Designing a nanobody against an antibiotic biosynthesis monooxygenase

The target is an antibiotic biosynthesis monooxygenase from Alphaproteobacteria, or possibly one domain of it. Its sequence is: MITELTRLPVGKENGTAFEKSWIEAEKILVLQPGYVSHKIGRVVEDDQGYILEIVWASMEAHVTDFVGSPDFTAFIEHIAQYLNGDADVVHYATFSSSNNS

The site is mostly helical and centers on the target's stretch from Val67 to Leu83, where nonpolar side chains mix with polar ones such as Thr73 and Glu77.

The binder is a nanobody with three binding loops, CDR1 to CDR3. Its starting sequence is: QVQLQESGGGLVQPGGSLRLSCSASGSTSGIIAMGWYRQALGKQRELVANIFKNGFRYYIDSVKGRFTISRDNAKNMVYLQMNSLKPEDTAVYFCNAGQSLDSDYRDVEMYWGQGTQVTVSS

The predicted pose of the binder on its target:
Amino acid sequence: MITELTRLPVGKENGTAFEKSWIEAEKILVLQPGYVSHKIGRVVEDDQGYILEIVWASMEAHVTDFVGSPDFTAFIEHIAQYLNGDADVVHYATFSSSNNS
Amino acid sequence: QVQLQESGGGLVQPGGSLRLSCSASGSTSGIIAMGWYRQALGKQRELVANIFKNGFRYYIDSVKGRFTISRDNAKNMVYLQMNSLKPEDTAVYFCNAGQSLDSDYRDVEMYWGQGTQVTVSS
Repeated sequence: MITELTRLPVGKENGTAFEKSWIEAEKILVLQPGYVSHKIGRVVEDDQGYILEIVWASMEAHVTDFVGSPDFTAFIEHIAQYLNGDADVVHYATFSSSNNS
Repeated sequence: QVQLQESGGGLVQPGGSLRLSCSASGSTSGIIAMGWYRQALGKQRELVANIFKNGFRYYIDSVKGRFTISRDNAKNMVYLQMNSLKPEDTAVYFCNAGQSLDSDYRDVEMYWGQGTQVTVSS
């Protein structure tokens, strides 16, 4: 499994509208073959950014299967109007994790 | 029906540049995105870049900073400017249009051009 980490540069005036439209984009995302889980949050250090984390079964599930599909076009179209720049994307494999319980 | 016609492929040396062009004709109402996919020998077709109707541009990581997608709405044209080309960019490049007549984008149909060969070799 790999984790996609994506910064979405949502414009400063668009946060509320973006969050509403995200619900429709999310419906597409959660149905994708190879989708495992996700979370999205507001960047604390500025008021113009969101971090999306998606766990994919494989790199191919994200970059070949989803990104190359009509569902990706629909997914992006729900949110694209709120972005004022390119998304920044990296992928990582977790090598260590812990919790405080 | 959407018809797509590509041009601009060819052979270039590493570090060189090419500009791909694509025209859309036919029933072009409801096109929400146009872009470029590529297929290298023995590999699956992959997205390279899309431009969406609101002007948002998406690029895969391997081409960011080197490729620029643009659109001329008056001419129904989309372009891919490819700079700093590498041997790994060698592929058949296909123009693509995504069309939906549904305001919720529940049914996106994909239309494809015939492809144009790009070869980056010394």

Numbering runs sequentially along each chain and follows no antibody scheme. All structures and all shifts in binding described here are computed, and none has been checked by measurement. Each variant is made from, and compared with, the best design so far, called the working design.

What happens if the binder's asparagine 54 goes to arginine and tyrosine 58 to glutamine, both in CDR2? Result: the calculation strongly disfavors the pair and finds no reliable pose. Asn54 hydrogen-bonds to the backbone of target Ala80 and touches Gln81, while Tyr58 rests on target Val67 and Phe72. A long, charged arginine may misfit the first spot, and glutamine lacks a ring for the second, but either could be responsible.

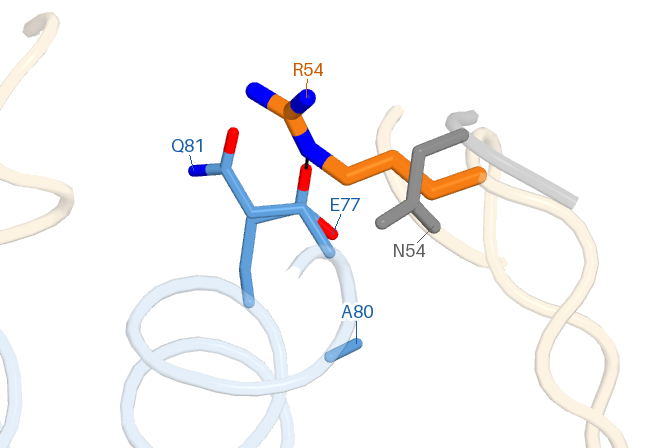
Asparagine 54 to arginine near target Glu77, Ala80 and Gln81, with the old side chain gray, the new one orange and target residues blue. In every panel, a dashed line is a polar contact in that particular model; the text goes by what most predictions agree on, which may be fewer bonds.

How does the binder fare with phenylalanine 56 to leucine in CDR2 and tyrosine 105 to serine in CDR3? Result: it is less likely to bind, by the model. Phe56 spans target Ile76, Ala80 and Leu83, whereas leucine reaches only Ala80. Tyr105 lies along target Ala74, Glu77 and His78, whereas serine just grazes Ala74 and Glu77. Binder Lys53 also loses touch with Glu77. Both smaller side chains cover less, and their effects cannot be separated.

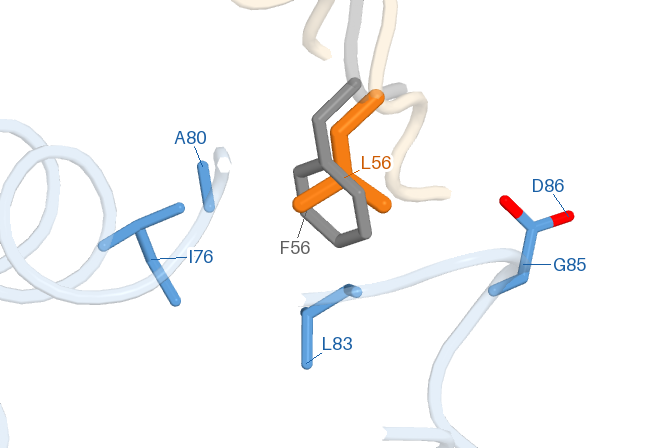
Phenylalanine 56 to leucine beside target Ile76, Ala80 and Leu83.

What does isoleucine 32 to methionine do in CDR1? Result: it is predicted to be very damaging. Ile32 sits against target Thr73 and Glu77, and with methionine no dependable complex emerges. Both residues are hydrophobic, so the compact, branched shape of isoleucine probably matters.

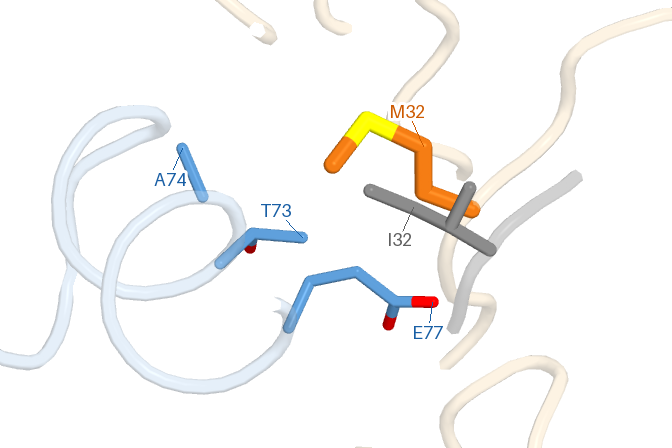
Isoleucine 32 to methionine near target Thr73, Ala74 and Glu77.

What about phenylalanine 52 to leucine in CDR2? Result: by the model, binding becomes far less likely. Phe52 lies against target Thr73 and Ile76, and the leucine variant cannot be placed with confidence. This patch of helix seems to need a broad, flat side chain.

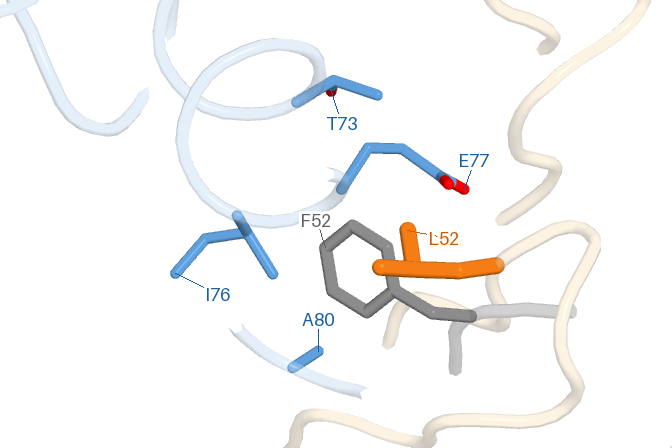
Phenylalanine 52 to leucine facing target Thr73, Ile76, Glu77 and Ala80.

What follows from tyrosine 105 to glycine and methionine 110 to phenylalanine, both in CDR3? Result: the pair is predicted to be helpful, and this variant becomes the working design. Met110 touches target Pro70, and Phe110 extends that contact to Ser69. Gly105 only brushes target Ala74 and His78, while binder Lys53 slips off Glu77 and binder Asn54 loses its packing against Ala80. Aromatic rings often sit well against proline, which could offset these losses, though glycine may also help by relaxing the loop.

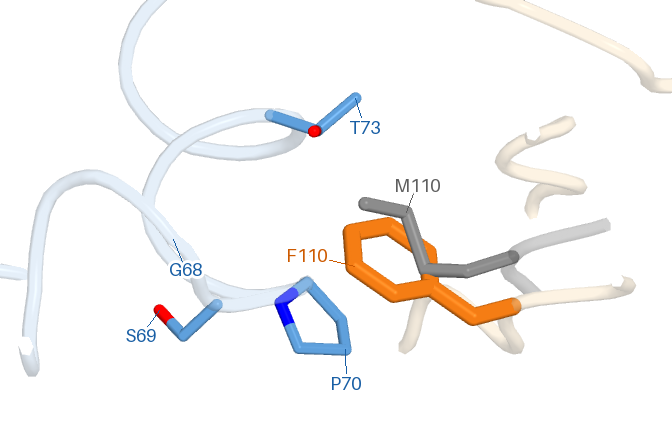
Methionine 110 to phenylalanine beside target Gly68, Ser69, Pro70 and Thr73.

Suppose phenylalanine 52 goes to threonine and, in CDR3, valine 108 to tryptophan? Result: the calculation strongly disfavors this variant, and its pose is uncertain. In the working design, Phe52 covers target Thr73, Ile76 and Glu77, and Val108 nestles against Pro70, Thr73 and Ala74. Threonine may leave a gap, tryptophan may crowd the helix, or both.

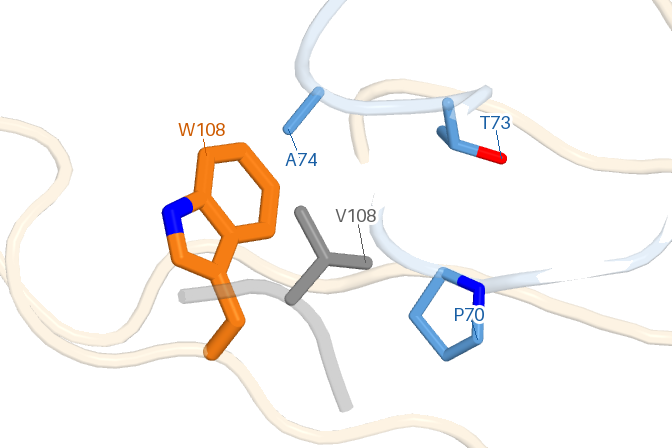
Valine 108 to tryptophan, laid onto the earlier design's pose, near target Pro70, Thr73 and Ala74.

What is the effect of phenylalanine 56 to valine alone? Result: it is predicted to be very harmful. Valine keeps target Ala80 but loses Ile76 and Leu83. Binder Asn54 settles back against Ala80, while Tyr37 in the binder's framework loses a hydrogen bond that the working design makes to the backbone of target Gly68. As with leucine, the side chain appears too small to bridge this nonpolar patch.

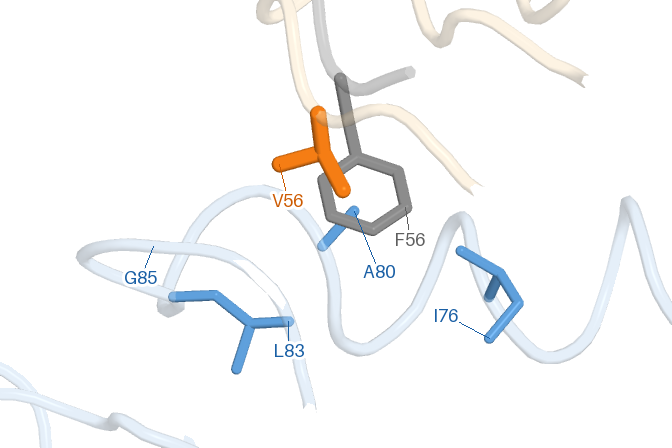
Phenylalanine 56 to valine beside target Ile76, Ala80 and Leu83.

How do tyrosine 58 to phenylalanine and phenylalanine 110 to glutamine work together? Result: the variant is far less likely to bind, by the model, with no trustworthy pose. Position 58 keeps a ring for target Val67 and Phe72 but loses its hydroxyl. Position 110 trades the ring against target Ser69 and Pro70 for a polar amide. The second is the bigger chemical change, but neither is tested alone.

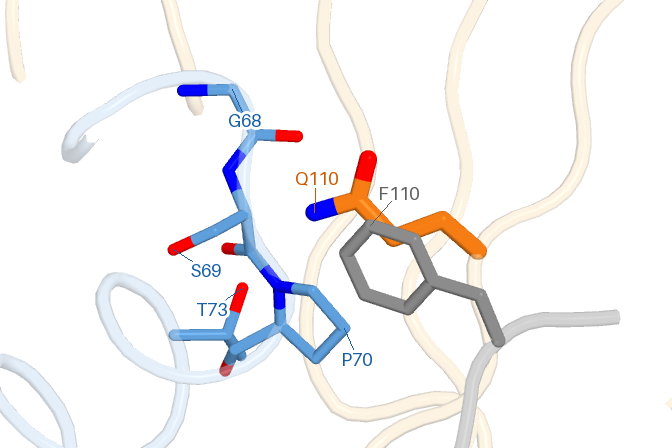
Phenylalanine 110 to glutamine near target Gly68, Ser69, Pro70 and Thr73.

And if tyrosine 58 to phenylalanine comes with valine 108 to tyrosine? Result: a large loss is predicted, and the complex is left undefined. Tyrosine may be too bulky where valine meets target Pro70, Thr73 and Ala74. The missing hydroxyl at binder position 58 could also contribute.

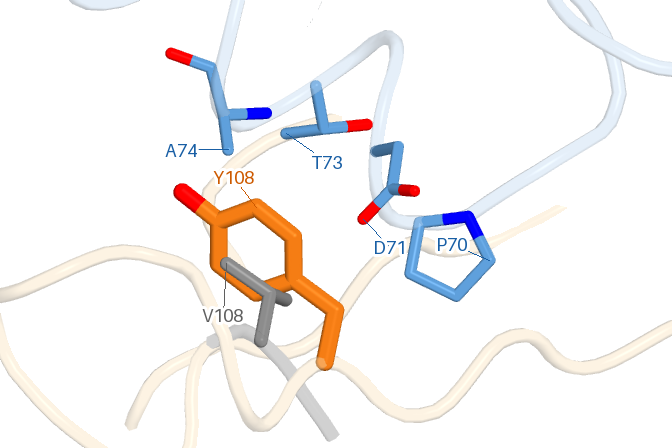
Valine 108 to tyrosine near target Pro70, Asp71, Thr73 and Ala74.

What does tyrosine 58 to aspartate do by itself? Result: the calculation disfavors it heavily and settles on no clear pose. The ring that lies against target Val67 and Phe72 gives way to a short, charged group, probably a poor partner for those hydrophobic residues.

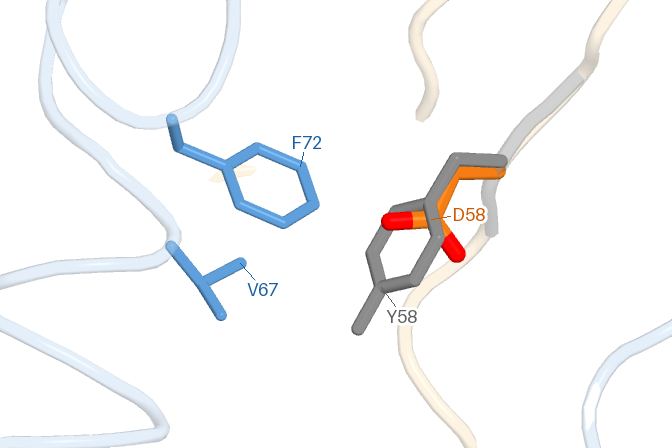
Tyrosine 58 to aspartate, laid onto the earlier design's pose, beside target Val67 and Phe72.

What if phenylalanine 52 to threonine is paired with tyrosine 58 to phenylalanine? Result: the combination is predicted to be highly damaging, with no convincing placement on the target. Losing the ring over target Thr73, Ile76 and Glu77 is a plausible cause, given the earlier leucine at binder position 52. Still, every variant with Phe58 has fared badly, so that change cannot be assumed harmless.

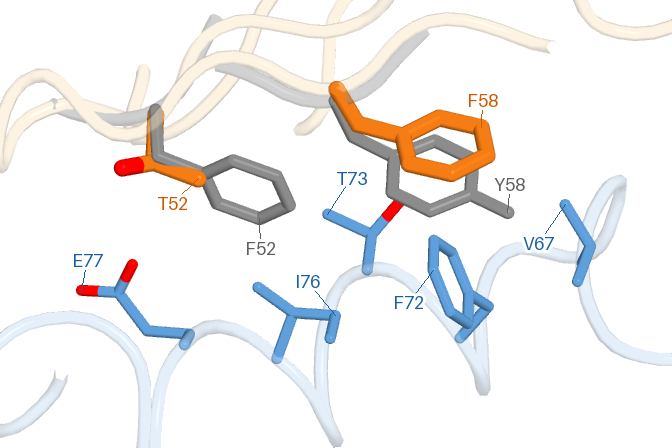
Phenylalanine 52 to threonine and tyrosine 58 to phenylalanine, laid onto the earlier design's pose, with target Val67, Phe72, Thr73, Ile76 and Glu77.

How does asparagine 50 to tyrosine in CDR2 turn out? Result: the model makes binding much less likely. Asn50 only skims target Thr73, and tyrosine presses against it more fully, but binder Tyr37 loses its hydrogen bond to the backbone of target Gly68. The added bulk may shift how the binder sits, so a fuller local contact need not improve the whole.

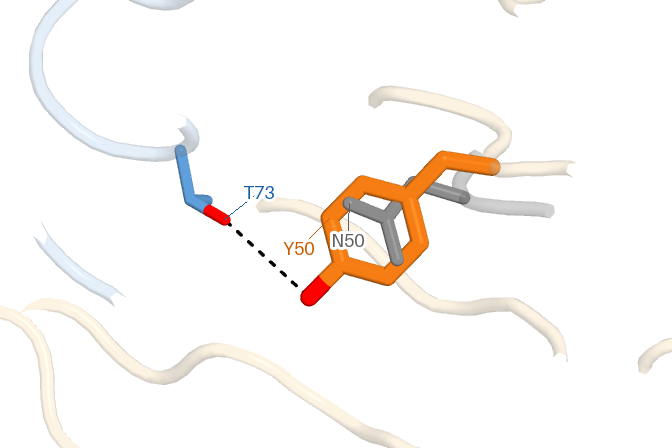
Asparagine 50 to tyrosine next to target Thr73.

What comes of isoleucine 32 to proline? Result: it is predicted to be harmful. Proline keeps the contact with target Glu77 but loses Thr73, and a new contact between binder Arg106 and target Lys27 does not make up the difference. Proline's shorter reach or its constraint on the CDR1 backbone could explain this.

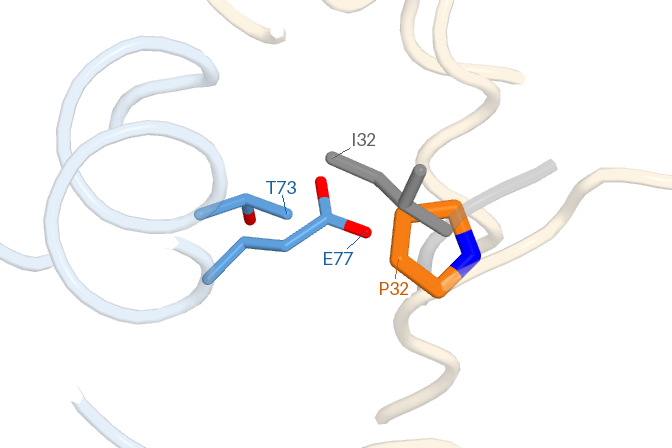
Isoleucine 32 to proline beside target Thr73 and Glu77.

What about tyrosine 58 to aspartate with phenylalanine 110 to valine? Result: the pair is strongly disfavored by the calculation, which yields no reliable complex. It removes the rings facing target Val67 and Phe72 and target Ser69 and Pro70. Asp58 is already predicted to be very damaging alone, so little can be learned about Val110.

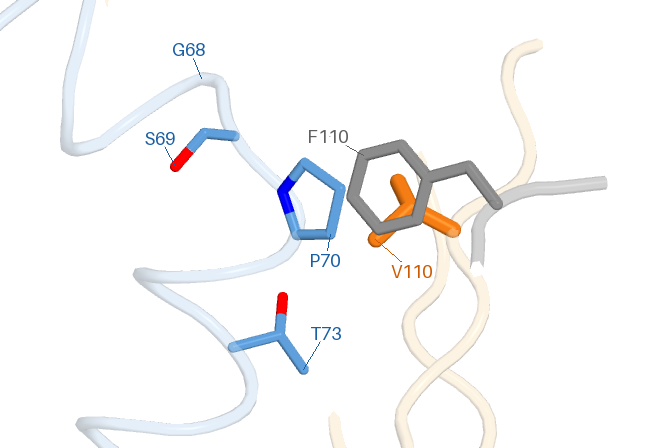
Phenylalanine 110 to valine near target Gly68, Ser69, Pro70 and Thr73.

What happens when phenylalanine 52 goes to tryptophan? Result: the change is predicted to be advantageous and enters the working design. Trp52 keeps the contacts with target Thr73, Ile76 and Glu77, reaches Phe72 as well, and hydrogen-bonds to the backbone of Thr73. Tryptophan offers a wider ring system and an NH donor, and both seem to suit this spot.

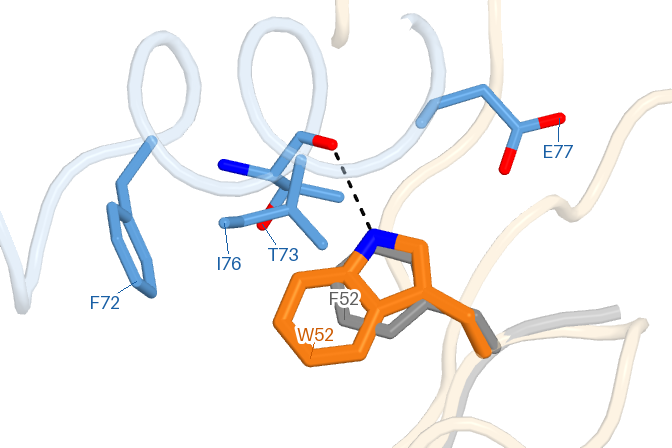
Phenylalanine 52 to tryptophan against target Phe72, Thr73, Ile76 and Glu77.

How does the binder respond to lysine 53 to arginine in CDR2 and glutamine 99 to glutamate in CDR3? Result: it is more likely to bind, by the model, and both changes are carried forward. Lys53 has no lasting contact with the target, whereas Arg53 forms a salt bridge with target Glu77. Position 99 makes no consistent contact before or after. Arginine's pairing with the carboxylate is the likelier explanation, although no variant isolates it.

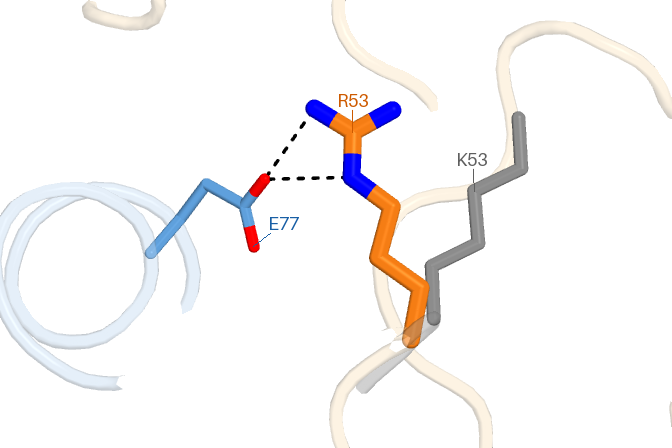
Lysine 53 to arginine beside target Glu77.

Suppose tryptophan 52 and phenylalanine 110 both go to valine? Result: the calculation is strongly against it, and the pose becomes uncertain. Valine can neither supply Trp52's hydrogen bond nor match its spread across target Phe72, Thr73, Ile76 and Glu77. The ring against target Ser69 and Pro70 goes too, so either loss may be responsible.

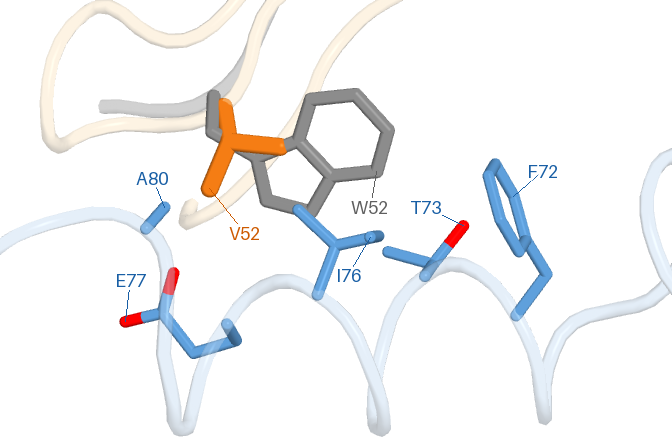
Tryptophan 52 to valine, laid onto the earlier design's pose, near target Phe72, Thr73, Ile76, Glu77 and Ala80.

What does phenylalanine 110 to aspartate do alone? Result: it is predicted to be very harmful. Aspartate still touches target Pro70 but no longer Ser69. A small, charged group probably makes a poor cover for proline's nonpolar ring.

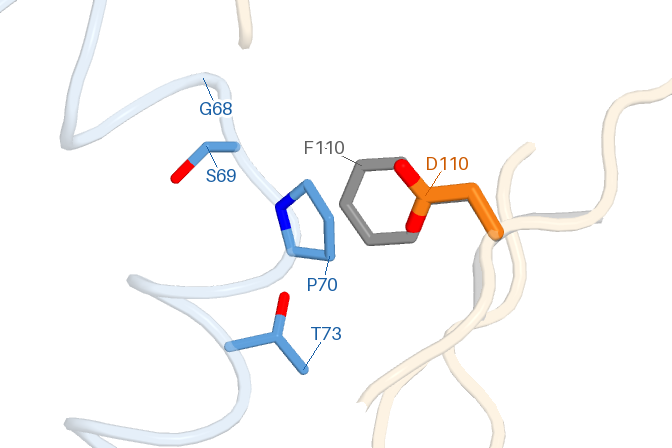
Phenylalanine 110 to aspartate beside target Gly68, Ser69, Pro70 and Thr73.

What if phenylalanine 56 goes to valine and phenylalanine 110 to isoleucine? Result: binding is far less likely, by the model, and no dependable pose appears. Both positions stay hydrophobic but lose their rings, one over target Ile76, Ala80 and Leu83, the other over Ser69 and Pro70. Val56 alone was strongly disfavored earlier, so the role of Ile110 remains open.

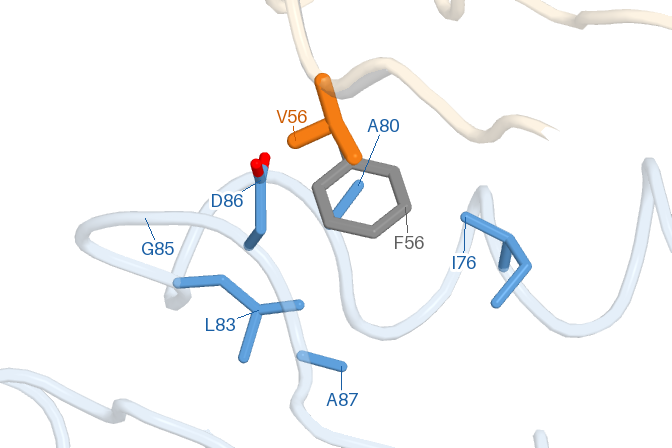
Phenylalanine 56 to valine, laid onto the earlier design's pose, near target Ile76, Ala80 and Leu83.

The best design overall carries phenylalanine 52 to tryptophan, lysine 53 to arginine, glutamine 99 to glutamate, tyrosine 105 to glycine and methionine 110 to phenylalanine. By the model, it is far more likely to bind than the start, and its interface is predicted with confidence. Its sequence is: QVQLQESGGGLVQPGGSLRLSCSASGSTSGIIAMGWYRQALGKQRELVANIWRNGFRYYIDSVKGRFTISRDNAKNMVYLQMNSLKPEDTAVYFCNAGESLDSDGRDVEFYWGQGTQVTVSS

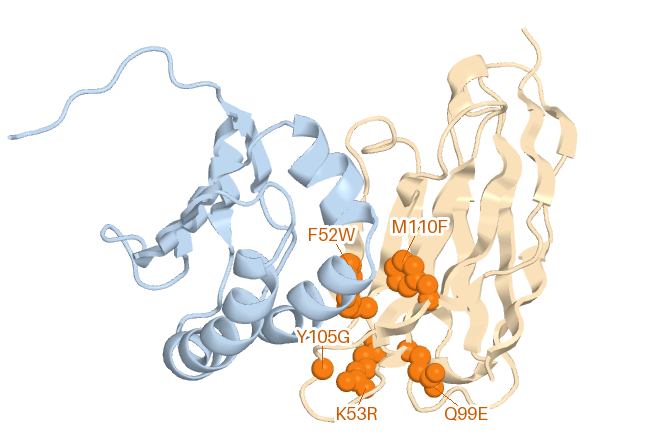
The whole final complex, with the target pale blue, the binder pale orange and the side chains that differ from the start as orange spheres.

What does this target want from a binder? The predictions favor aromatic side chains spread along the site: Trp52 over target Phe72, Thr73, Ile76 and Glu77, Phe56 across Ile76, Ala80 and Leu83, Tyr58 against Val67 and Phe72, and Phe110 against Ser69 and Pro70. They also favor keeping the binder's compact, branched Ile32 and Val108 beside target Thr73, though the evidence for Val108 comes only from paired changes.

Polar contacts complete the modelled interface. Binder Tyr37, Trp52 and Asn54 hydrogen-bond to the target backbone at Gly68, Thr73 and Ala80, and the backbone of binder Asp104 bonds to target His78. Binder Arg53 and Arg106 form salt bridges with target Glu77 and Glu24, though Arg106 also sits near the like charge of Lys27.

The predictions argue against smaller side chains at binder positions 52 and 56, aspartate at 58 or 110, methionine or proline at 32, and large rings at 50 and possibly 108. Position 105, by contrast, can lose its ring in a favored design.